The starting design was a small helical protein of 78 residues, modelled against tRNA-uridine aminocarboxypropyltransferase from Thalassotalea, an enzyme whose sequence here may be only one domain of the whole. Every structure here was predicted, and every rise or fall in binding is a structure model's own rating of its interface for that variant; nothing was measured.

Target sequence: MSRQYCTRCHRPLVTCICEFTYPTANQVEILILQHKSEEKRTKGTAGLLALGLDKCQVFVGEDFSDDAQLNTLLNEPGFETFLLYPGEASDVAAPLEDLTKRNVRLVVLDGTWKKAYKMLQLSKNLHGLSKITLPENFTSEYHIRKHHDPRGLSTLESVVHSLSILENDTDKYQNILIGFKQFNDFQSRLAHTGGN
Starting design: QEEEEEEEEEARASFFEVMYVYIDPRSLSREQLRYYIRRYRRYLRYMEEHVEEIDEDIREDNEFVRELIEKLRRVLRQ

Structure prediction before any mutation:
């Protein structure tokens, strides 16, 4: 009658994703702005990041301009907050010097291209943030998912590569990519279960 | 085969590239506009020919790319 839910990932027990998370102590805090249509999706990866990364917060919405909690973080004194953002106004991500002495946050948009564009267009509080982008070679060196999907990097992969570059530590985040692959394989098996 | 891997690579469209081109197509030269129109049409053809299941996210992204192609064509006609 009533469904049993995992107390950690908040998914039904039969679709629990906790086994695919890999706890990691990131230095750069990740703020995920997730489109409201993504929140209940079984294939979404924000949960893997939020459960795995020591410093990760998820905000759900579309227009974040008046999100009080987010605005407190964006305006917090002593923090350097960047937006992961494509375009000429962005600096290419590079290792951050003296990171252990700094308080750094990276804002990342989670959604399809249209949804991410819409969140950015509507959320005027993001427009003043310093912007970084991933080096072009990451888009060319990483294979499209095994399902012949040429859309490029997922949000999870973008976060992992950003952390690896900014913290200058590629090996630290590789297990998250392993968990991501295991998660995708699990989700493929669920496709025929009729999941609710 | 290597040919299929090269076709897939040529069809690649990344989140950052698509967003960059969508945000400011007027900063692109006429040659760049033609290049991106051709590249994104190749992406859509690849999706049609090689992706067996198109879920809602893929459909939405493909629709966004179609809008982008039309946006680039409008800029090119100016």
């Amino acid at each position: 009658m009533s469904r049993q839910y995992c107390t950690r990932c908040h998914r039904p027990l039969v679709t629990c994703i906790c086994e695919f998370t890999y706890p990691t102590a990131n230095q750069v805090e990740i703020l995920i702005l997730q489109h409201k249509s993504e929140e209940k999706r079984t294939k979404g990866t924000a949960g893997l990041l939020a459960l795995g990364l020591d410093k990760c917060q998820v905000f759900v919405g579309e227009d974040f301009s008046d999100d009080a909690q987010l605005n407190t973080l964006l305006n917090e004194p002593g923090f350097e907050t960047f937006l992961l953002y494509p375009g000429e106004a962005s600096d290419v991500a590079a290792p951050l010097e003296d990171l252990t002495k700094r308080n750094v946050r990276l804002v990342v948009l989670d959604g399809t291209w249209k949804k991410a564009y819409k969140m950015l267009q509507l959320s005027k509080n993001l427009h003043g943030l310093s912007k970084i982008t991933l080096p072009e070679n990451f888009t060319s060196e990483y294979h499209i998912r095994k399902h012949h999907d040429p859309r490029g990097l997922s949000t999870l992969e973008s976060v992992v590569h950003s952390l690896s570059i900014l913290e200058n530590d590629t090996d630290k985040y590789q297990n998250i990519l392993i968990g991501f692959k295991q998660f995708n394989d699990f989700q493929s098996r669920l496709a025929h279960t009729g999941g609710n | 085969q290597e040919e299929e891997e090269e076709e897939e690579e040529e069809a690649r469209a990344s989140f950052f590239e698509v967003m960059y081109v969508y945000i400011d197509p007027r900063s692109l030269s006429r040659e760049q506009l033609r290049y991106y129109i051709r590249r994104y049409r190749r992406y859509l053809r690849y999706m049609e020919e090689h992706v067996e299941e198109i879920d809602e996210d893929i459909r939405e992204d493909n629709e966004f790319v179609r809008e982008l192609i039309e946006k680039l064509r409008r800029v090119l006609r100016q």

The binder's helices gathered around one exposed aromatic residue of the target, W113. From the binder's second helix, F15 and V18 lay against it; Y43 reached it from the third helix, and F64 and V65 from the fourth. Nearby, F16 and M19 covered the target's P86, while Y46 and M47 rested on its P150. Charges framed this greasy center: binder D57 paired with target R41, D61 with R151, E60 with K115 and E67 with K114. In each round, one or two substitutions were made in the best design so far, called the template here.

Round 1 combined E9K and E60Y. E9, in the first helix, had no lasting contact with the target, while E60, in the fourth, hydrogen-bonded to T112 and formed a salt bridge with K115. Computed binding went down, and the template stayed as it was. The model gave no trustworthy placement for the variant, so its new contacts are unknown. A likely factor is that tyrosine has no negative charge to offer K115, though E9K changed too.

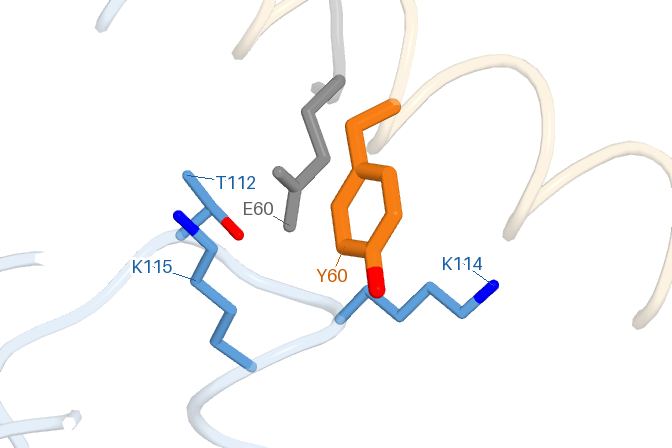
Close-up of E60Y, with the old side chain in gray, the new one in orange and target residues T112, K114 and K115 in blue. The close-ups each come from a single predicted structure, whose polar contacts are dashed; the discussion ignores those that don't recur across predictions.

Round 2 paired R12Y with M47K. R12, in the loop before the second helix, used its side chain to hydrogen-bond to the backbone of target T139 and lay against H143 and I144. M47, in the third helix, sat on P150. Predicted binding dropped, so neither substitution was kept. Again the pose was too uncertain to read. Lysine may suit the spot beside P150 less well than an uncharged methionine, but the pair cannot be separated.

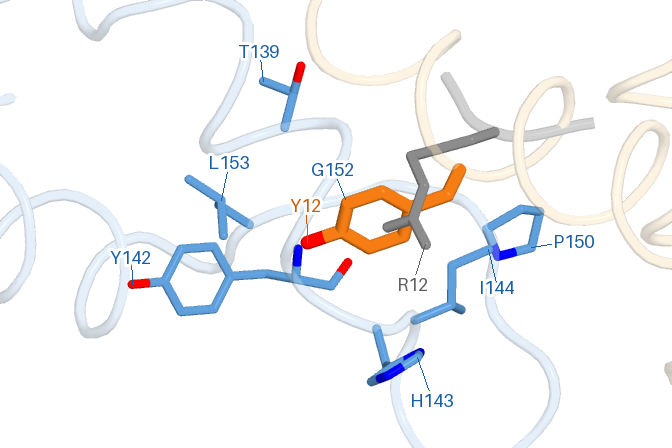
R12Y laid onto the earlier design's pose, near target residues T139, Y142, H143, I144, P150, G152 and L153.

Round 3 brought E8K and M19L. E8, in the first helix, only grazed the target around I144, R145, H148 and P150; M19 lay against P86 and Y117. Computed binding held level, and the template was left unchanged. K8 now rested on H148, and L19 kept Y117 but gave up P86, while R12 lost its contact with H143. Leucine and methionine are both apolar and similar in size, which may be why so little changed.

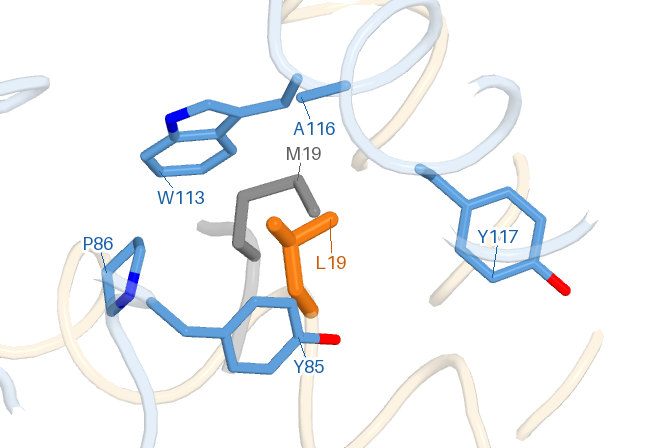
Close-up of M19L with target residues Y85, P86, W113, A116 and Y117.

Round 4 joined E8L to Y20R. E8 was still the grazing glutamate of the template, and Y20, in the second helix, covered the target's G87 and E88. This time predicted binding went up, and both substitutions were carried forward. L8 settled on P150, and R20 formed a salt bridge with E136, although R12 again let go of H143. Opposite charges meeting at E136 probably helped, as may an apolar side chain on P150; the round does not divide the credit.

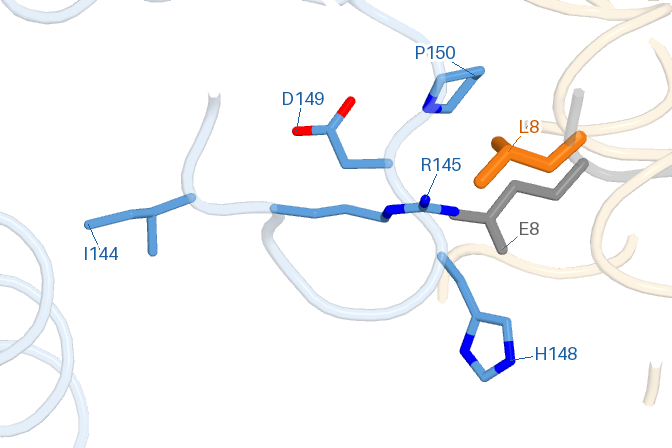
Close-up of E8L with target residues I144, R145, H148, D149 and P150.

Round 5 put S14N together with E60D. S14, in the loop leading into the second helix, had little more than brushed W113. E60 still bonded to T112 and paired with K115. Computed binding rose sharply, and both changes entered the template. The side chain of N14 hydrogen-bonded to the backbone of F138 and lay against G152, while D60 kept the salt bridge with K115 and also touched K114. F15 gained Y85 and P86, and M19 gained Y85. Asparagine's larger polar side chain plausibly explains the new bond, but how much each substitution gave is unknown.

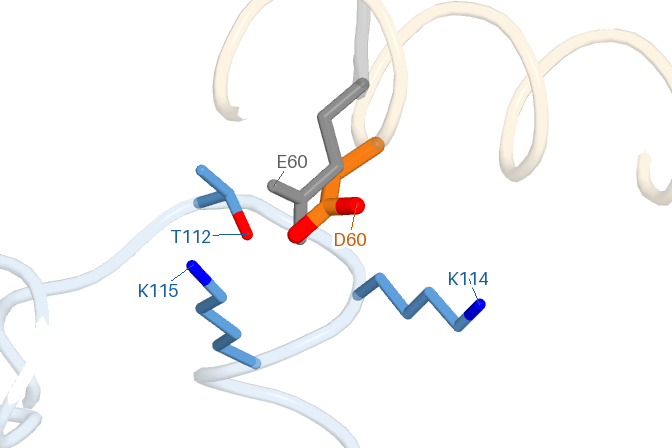
Close-up of E60D with target residues T112, K114 and K115.

Round 6 made E53D and F64Y. E53, in the loop before the fourth helix, had no lasting contact; F64 lay across W113, K114 and Y117. Predicted binding fell steeply, and the template was kept. No reliable pose came out, so the new contacts cannot be described. Tyrosine adds a polar hydroxyl to an otherwise similar ring, which may be unwelcome in this apolar spot, though E53D was present as well.

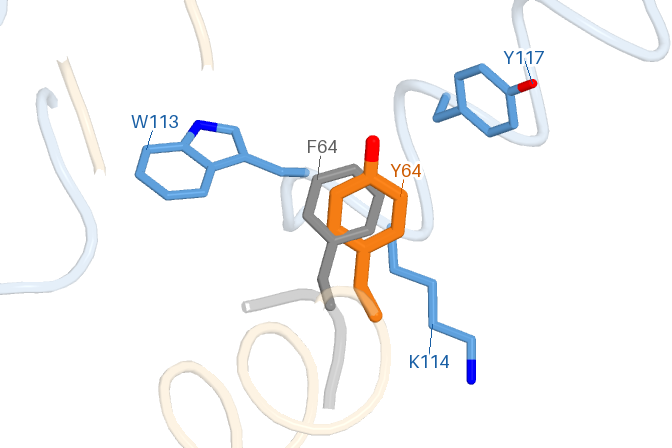
Close-up of F64Y with target residues W113, K114 and Y117.

Round 7 tried L8N alongside Y36R. L8 was the leucine gained earlier, resting on P150, and Y36, in the third helix, only skimmed E136. There was a large drop in computed binding, and both substitutions were discarded. The model could not settle on a pose. Asparagine is more polar than leucine and so probably a poorer partner for a proline, but Y36R may have contributed.

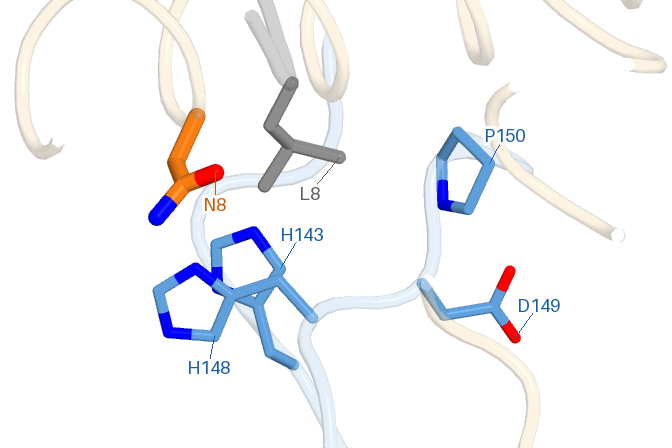
L8N laid onto the earlier design's pose, near target residues H143, H148, D149 and P150.

Round 8 introduced M47E and I58M. M47 sat on P150, and I58, in the fourth helix, made slight contact with R151. Predicted binding went far down, leaving the template in place. E47 still touched P150 but now lay near D149, another negative charge, and M58 moved onto R145. Farther off, A13 lost a backbone hydrogen bond with G152, and F15 and M19 both lost Y85. Repulsion between E47 and D149 is one plausible cause, not an isolated one.

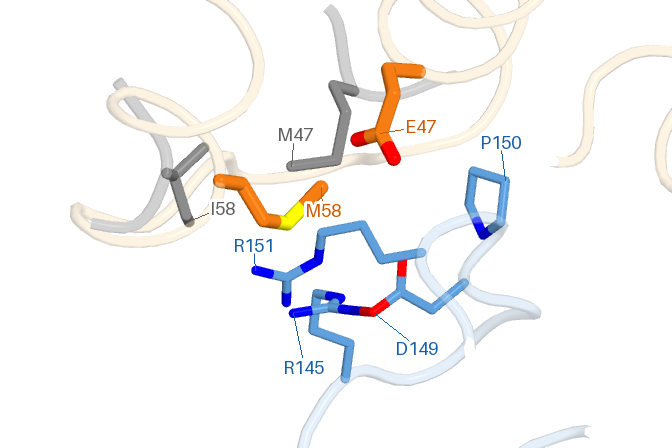
Close-up of M47E and I58M with target residues R145, D149, P150 and R151.

Round 9 consisted of A13L alone. A13, in the loop before the second helix, held the target through its backbone, which hydrogen-bonded with the backbone of P150 and G152; its small side chain added no listed contact. Computed binding went up, and L13 joined the template. The backbone bonds remained, the leucine side chain now lay on W113, and N14 gained L153. The larger apolar side chain likely gave W113 more cover.

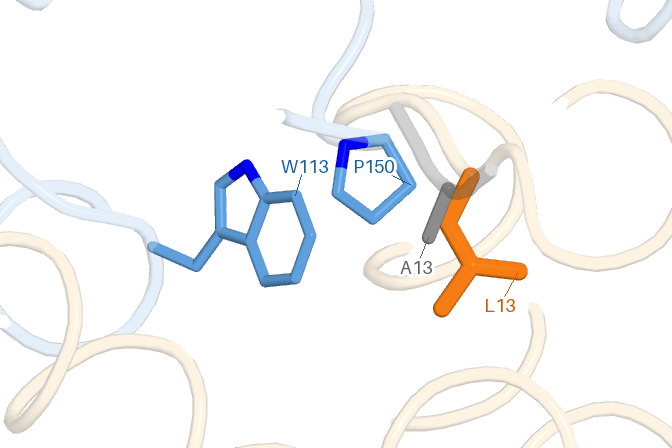
Close-up of A13L with target residues W113 and P150.

Round 10 was E17I by itself. E17, in the second helix, lay against E136 on the target. Predicted binding fell heavily, and E17 stayed. I17 still touched E136, so the contact at this position doesn't explain the loss. Elsewhere, N14 lost G152 and L153, and F15 lost Y85, but why this substitution would disturb them is unclear.

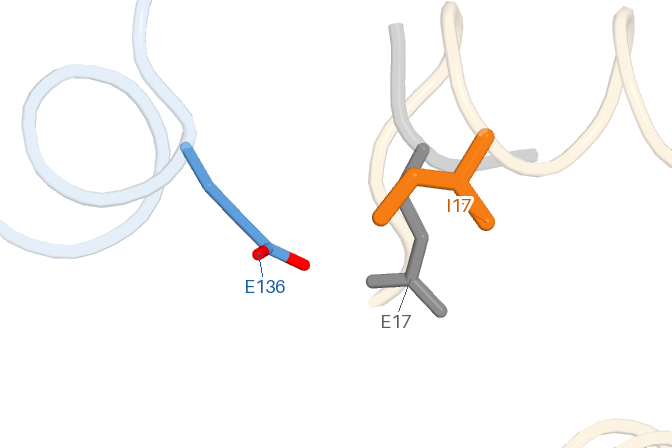
Close-up of E17I with target residue E136.

Round 11 made the single substitution F64A. F64 covered W113 and K114 from the fourth helix. Computed binding went down by a wide margin, and the phenylalanine was retained. No dependable pose was found. Alanine is much smaller and has no aromatic ring, so it probably left W113 poorly covered.

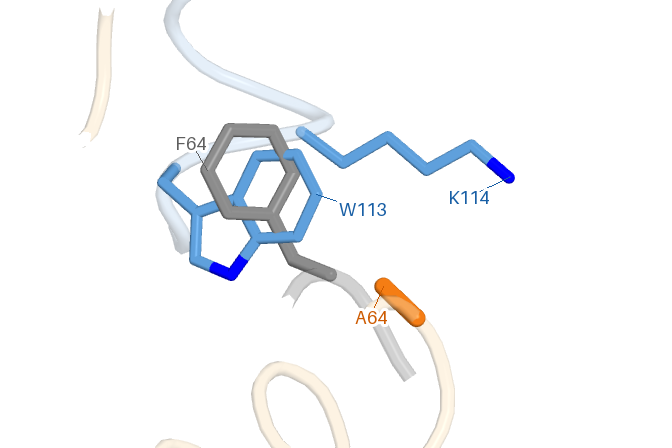
Close-up of F64A with target residues W113 and K114.

Round 12 tested I23F on its own. I23, near the end of the second helix, rested on Y117. The result was a severe fall in predicted binding, and isoleucine remained in the template. F23 actually touched more of the target, reaching Y85, Y117 and L120, and F64 picked up Y117. But N14 lost G152, F15 lost Y85 and M19 lost W113. The bulkier ring may have gained its contacts at the expense of its neighbors'.

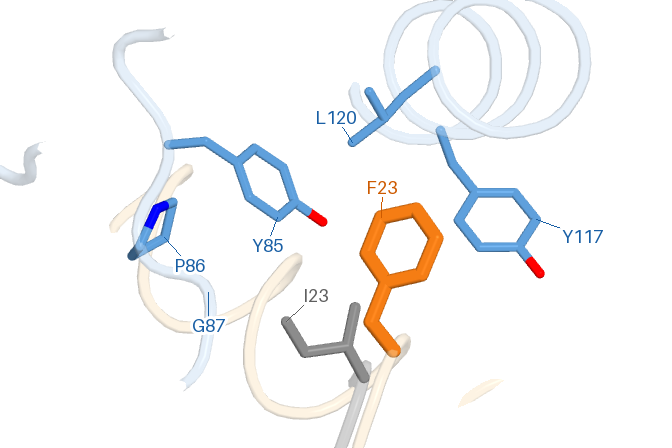
Close-up of I23F with target residues Y85, P86, G87, Y117 and L120.

Round 13 set L13A beside E53I. L13 lay on W113 while its backbone bonded with P150 and G152; E53 came only marginally near K146. Computed binding declined, and both original residues were kept. A13 preserved the backbone bonds but lost W113, I53 found no lasting contact, and M47 lost R151. The smaller side chain at position 13 is the likelier cause, in keeping with the gain when A13L was made alone.

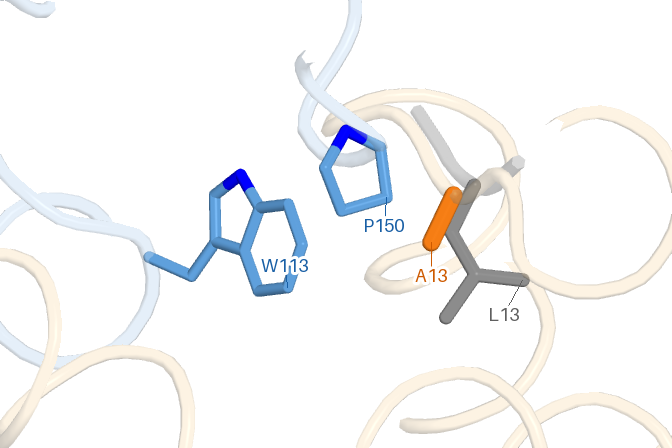
Close-up of L13A with target residues W113 and P150.

Round 14 replaced two neighboring acids, with D60G and D61S. D60 hydrogen-bonded to T112. D61 touched T112, W113 and R151, its side chain bonding to the backbone of W113 and forming a salt bridge with R151. Predicted binding plunged, and both aspartates were kept. The variant had no pose worth interpreting. Neither glycine nor serine carries a negative charge, so the lost pairing with R151 probably mattered, though the two positions changed together.

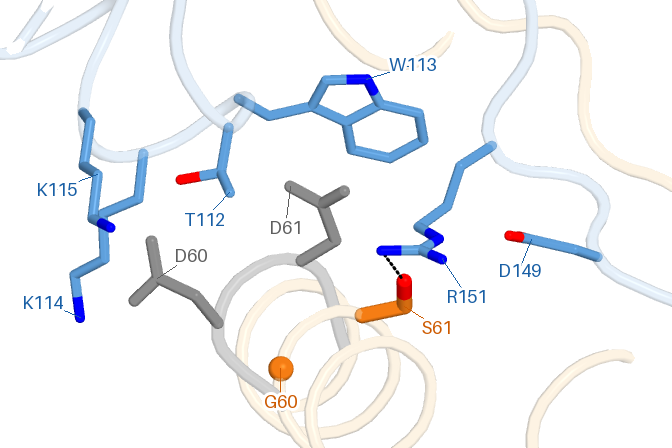
Close-up of D60G and D61S with target residues T112, W113, K114, K115, D149 and R151.

Round 15 was H50E. H50, in the third helix, made only passing contact with H148. Computed binding was essentially unchanged, and the histidine stayed. E50 had no lasting contact with the target, which fits a position at the margin of the interface.

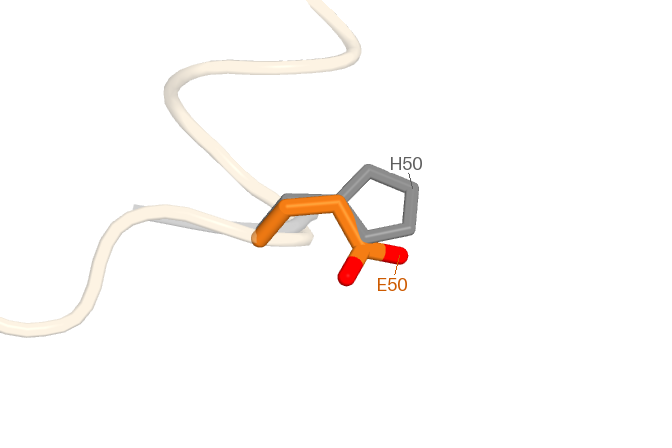
Close-up of H50E, where no target residue lies close enough to be drawn.

Round 16 was R20H. R20 held its salt bridge with E136. Predicted binding dropped far below the template's, and the arginine was kept. H20 turned to E88 instead, and F64 gained Y117, but N14 lost G152 and L153, and F15 lost Y85. Histidine is shorter than arginine and often uncharged, so losing the pairing with E136 is a reasonable explanation.

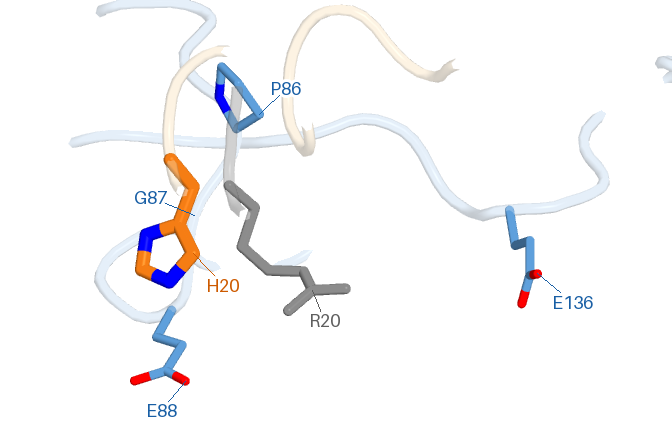
Close-up of R20H with target residues P86, G87, E88 and E136.

The best design overall was therefore the template from round 9, carrying E8L, A13L, S14N, Y20R and E60D. Its computed binding was far above that of the starting design, and its predicted interface was confident.

Final design: QEEEEEELEEARLNFFEVMRVYIDPRSLSREQLRYYIRRYRRYLRYMEEHVEEIDEDIRDDNEFVRELIEKLRRVLRQ

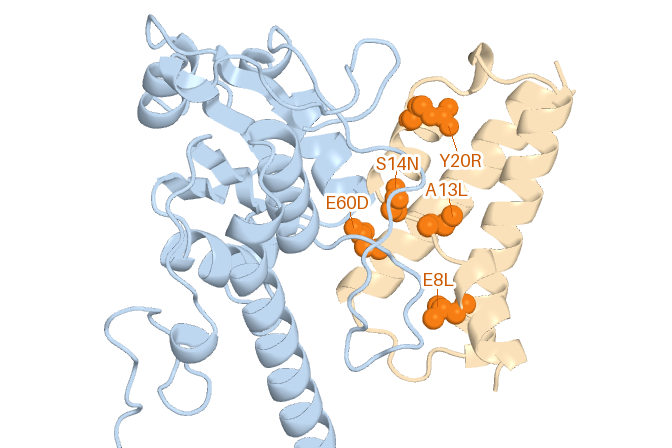
The whole final complex, with the target in pale blue, the binder in pale orange and the side chains that differ from the start as orange spheres.

For this target, the predictions favor a binder built around W113. Position 64 needs a phenylalanine: alanine alone was costly, and tyrosine, though tested with another change, fared no better. Position 13 favors leucine, which adds cover on W113 while the backbone bonds to P150 and G152 hold. Position 23 favors isoleucine over a bulkier phenylalanine, even though the latter made more contacts.

Around that center, charge should be matched to the target. Arginine at position 20 suits E136, and histidine does not replace it. Acids at 60 and 61 suit the side with K115 and R151; aspartate at 60 arrived in a strong round, but alongside S14N, and the losses there also came in pairs. Beside P150, the predictions lean toward uncharged, apolar side chains, leucine at 8 and methionine at 47, with the same caution about paired changes. Asparagine at 14 looks useful for its bond to the target's backbone, and its contact with G152 disappeared in several of the variants that fell far.

What to avoid, on this evidence, is trimming or adding polarity to F64, placing a negative charge near D149, and giving up the acids that face the target's basic residues. E17 is best left alone, though the contacts don't say why. Position 50 appears free to vary. More contacts at one residue did not guarantee stronger predicted binding; keeping the neighboring contacts in place seemed to matter as well.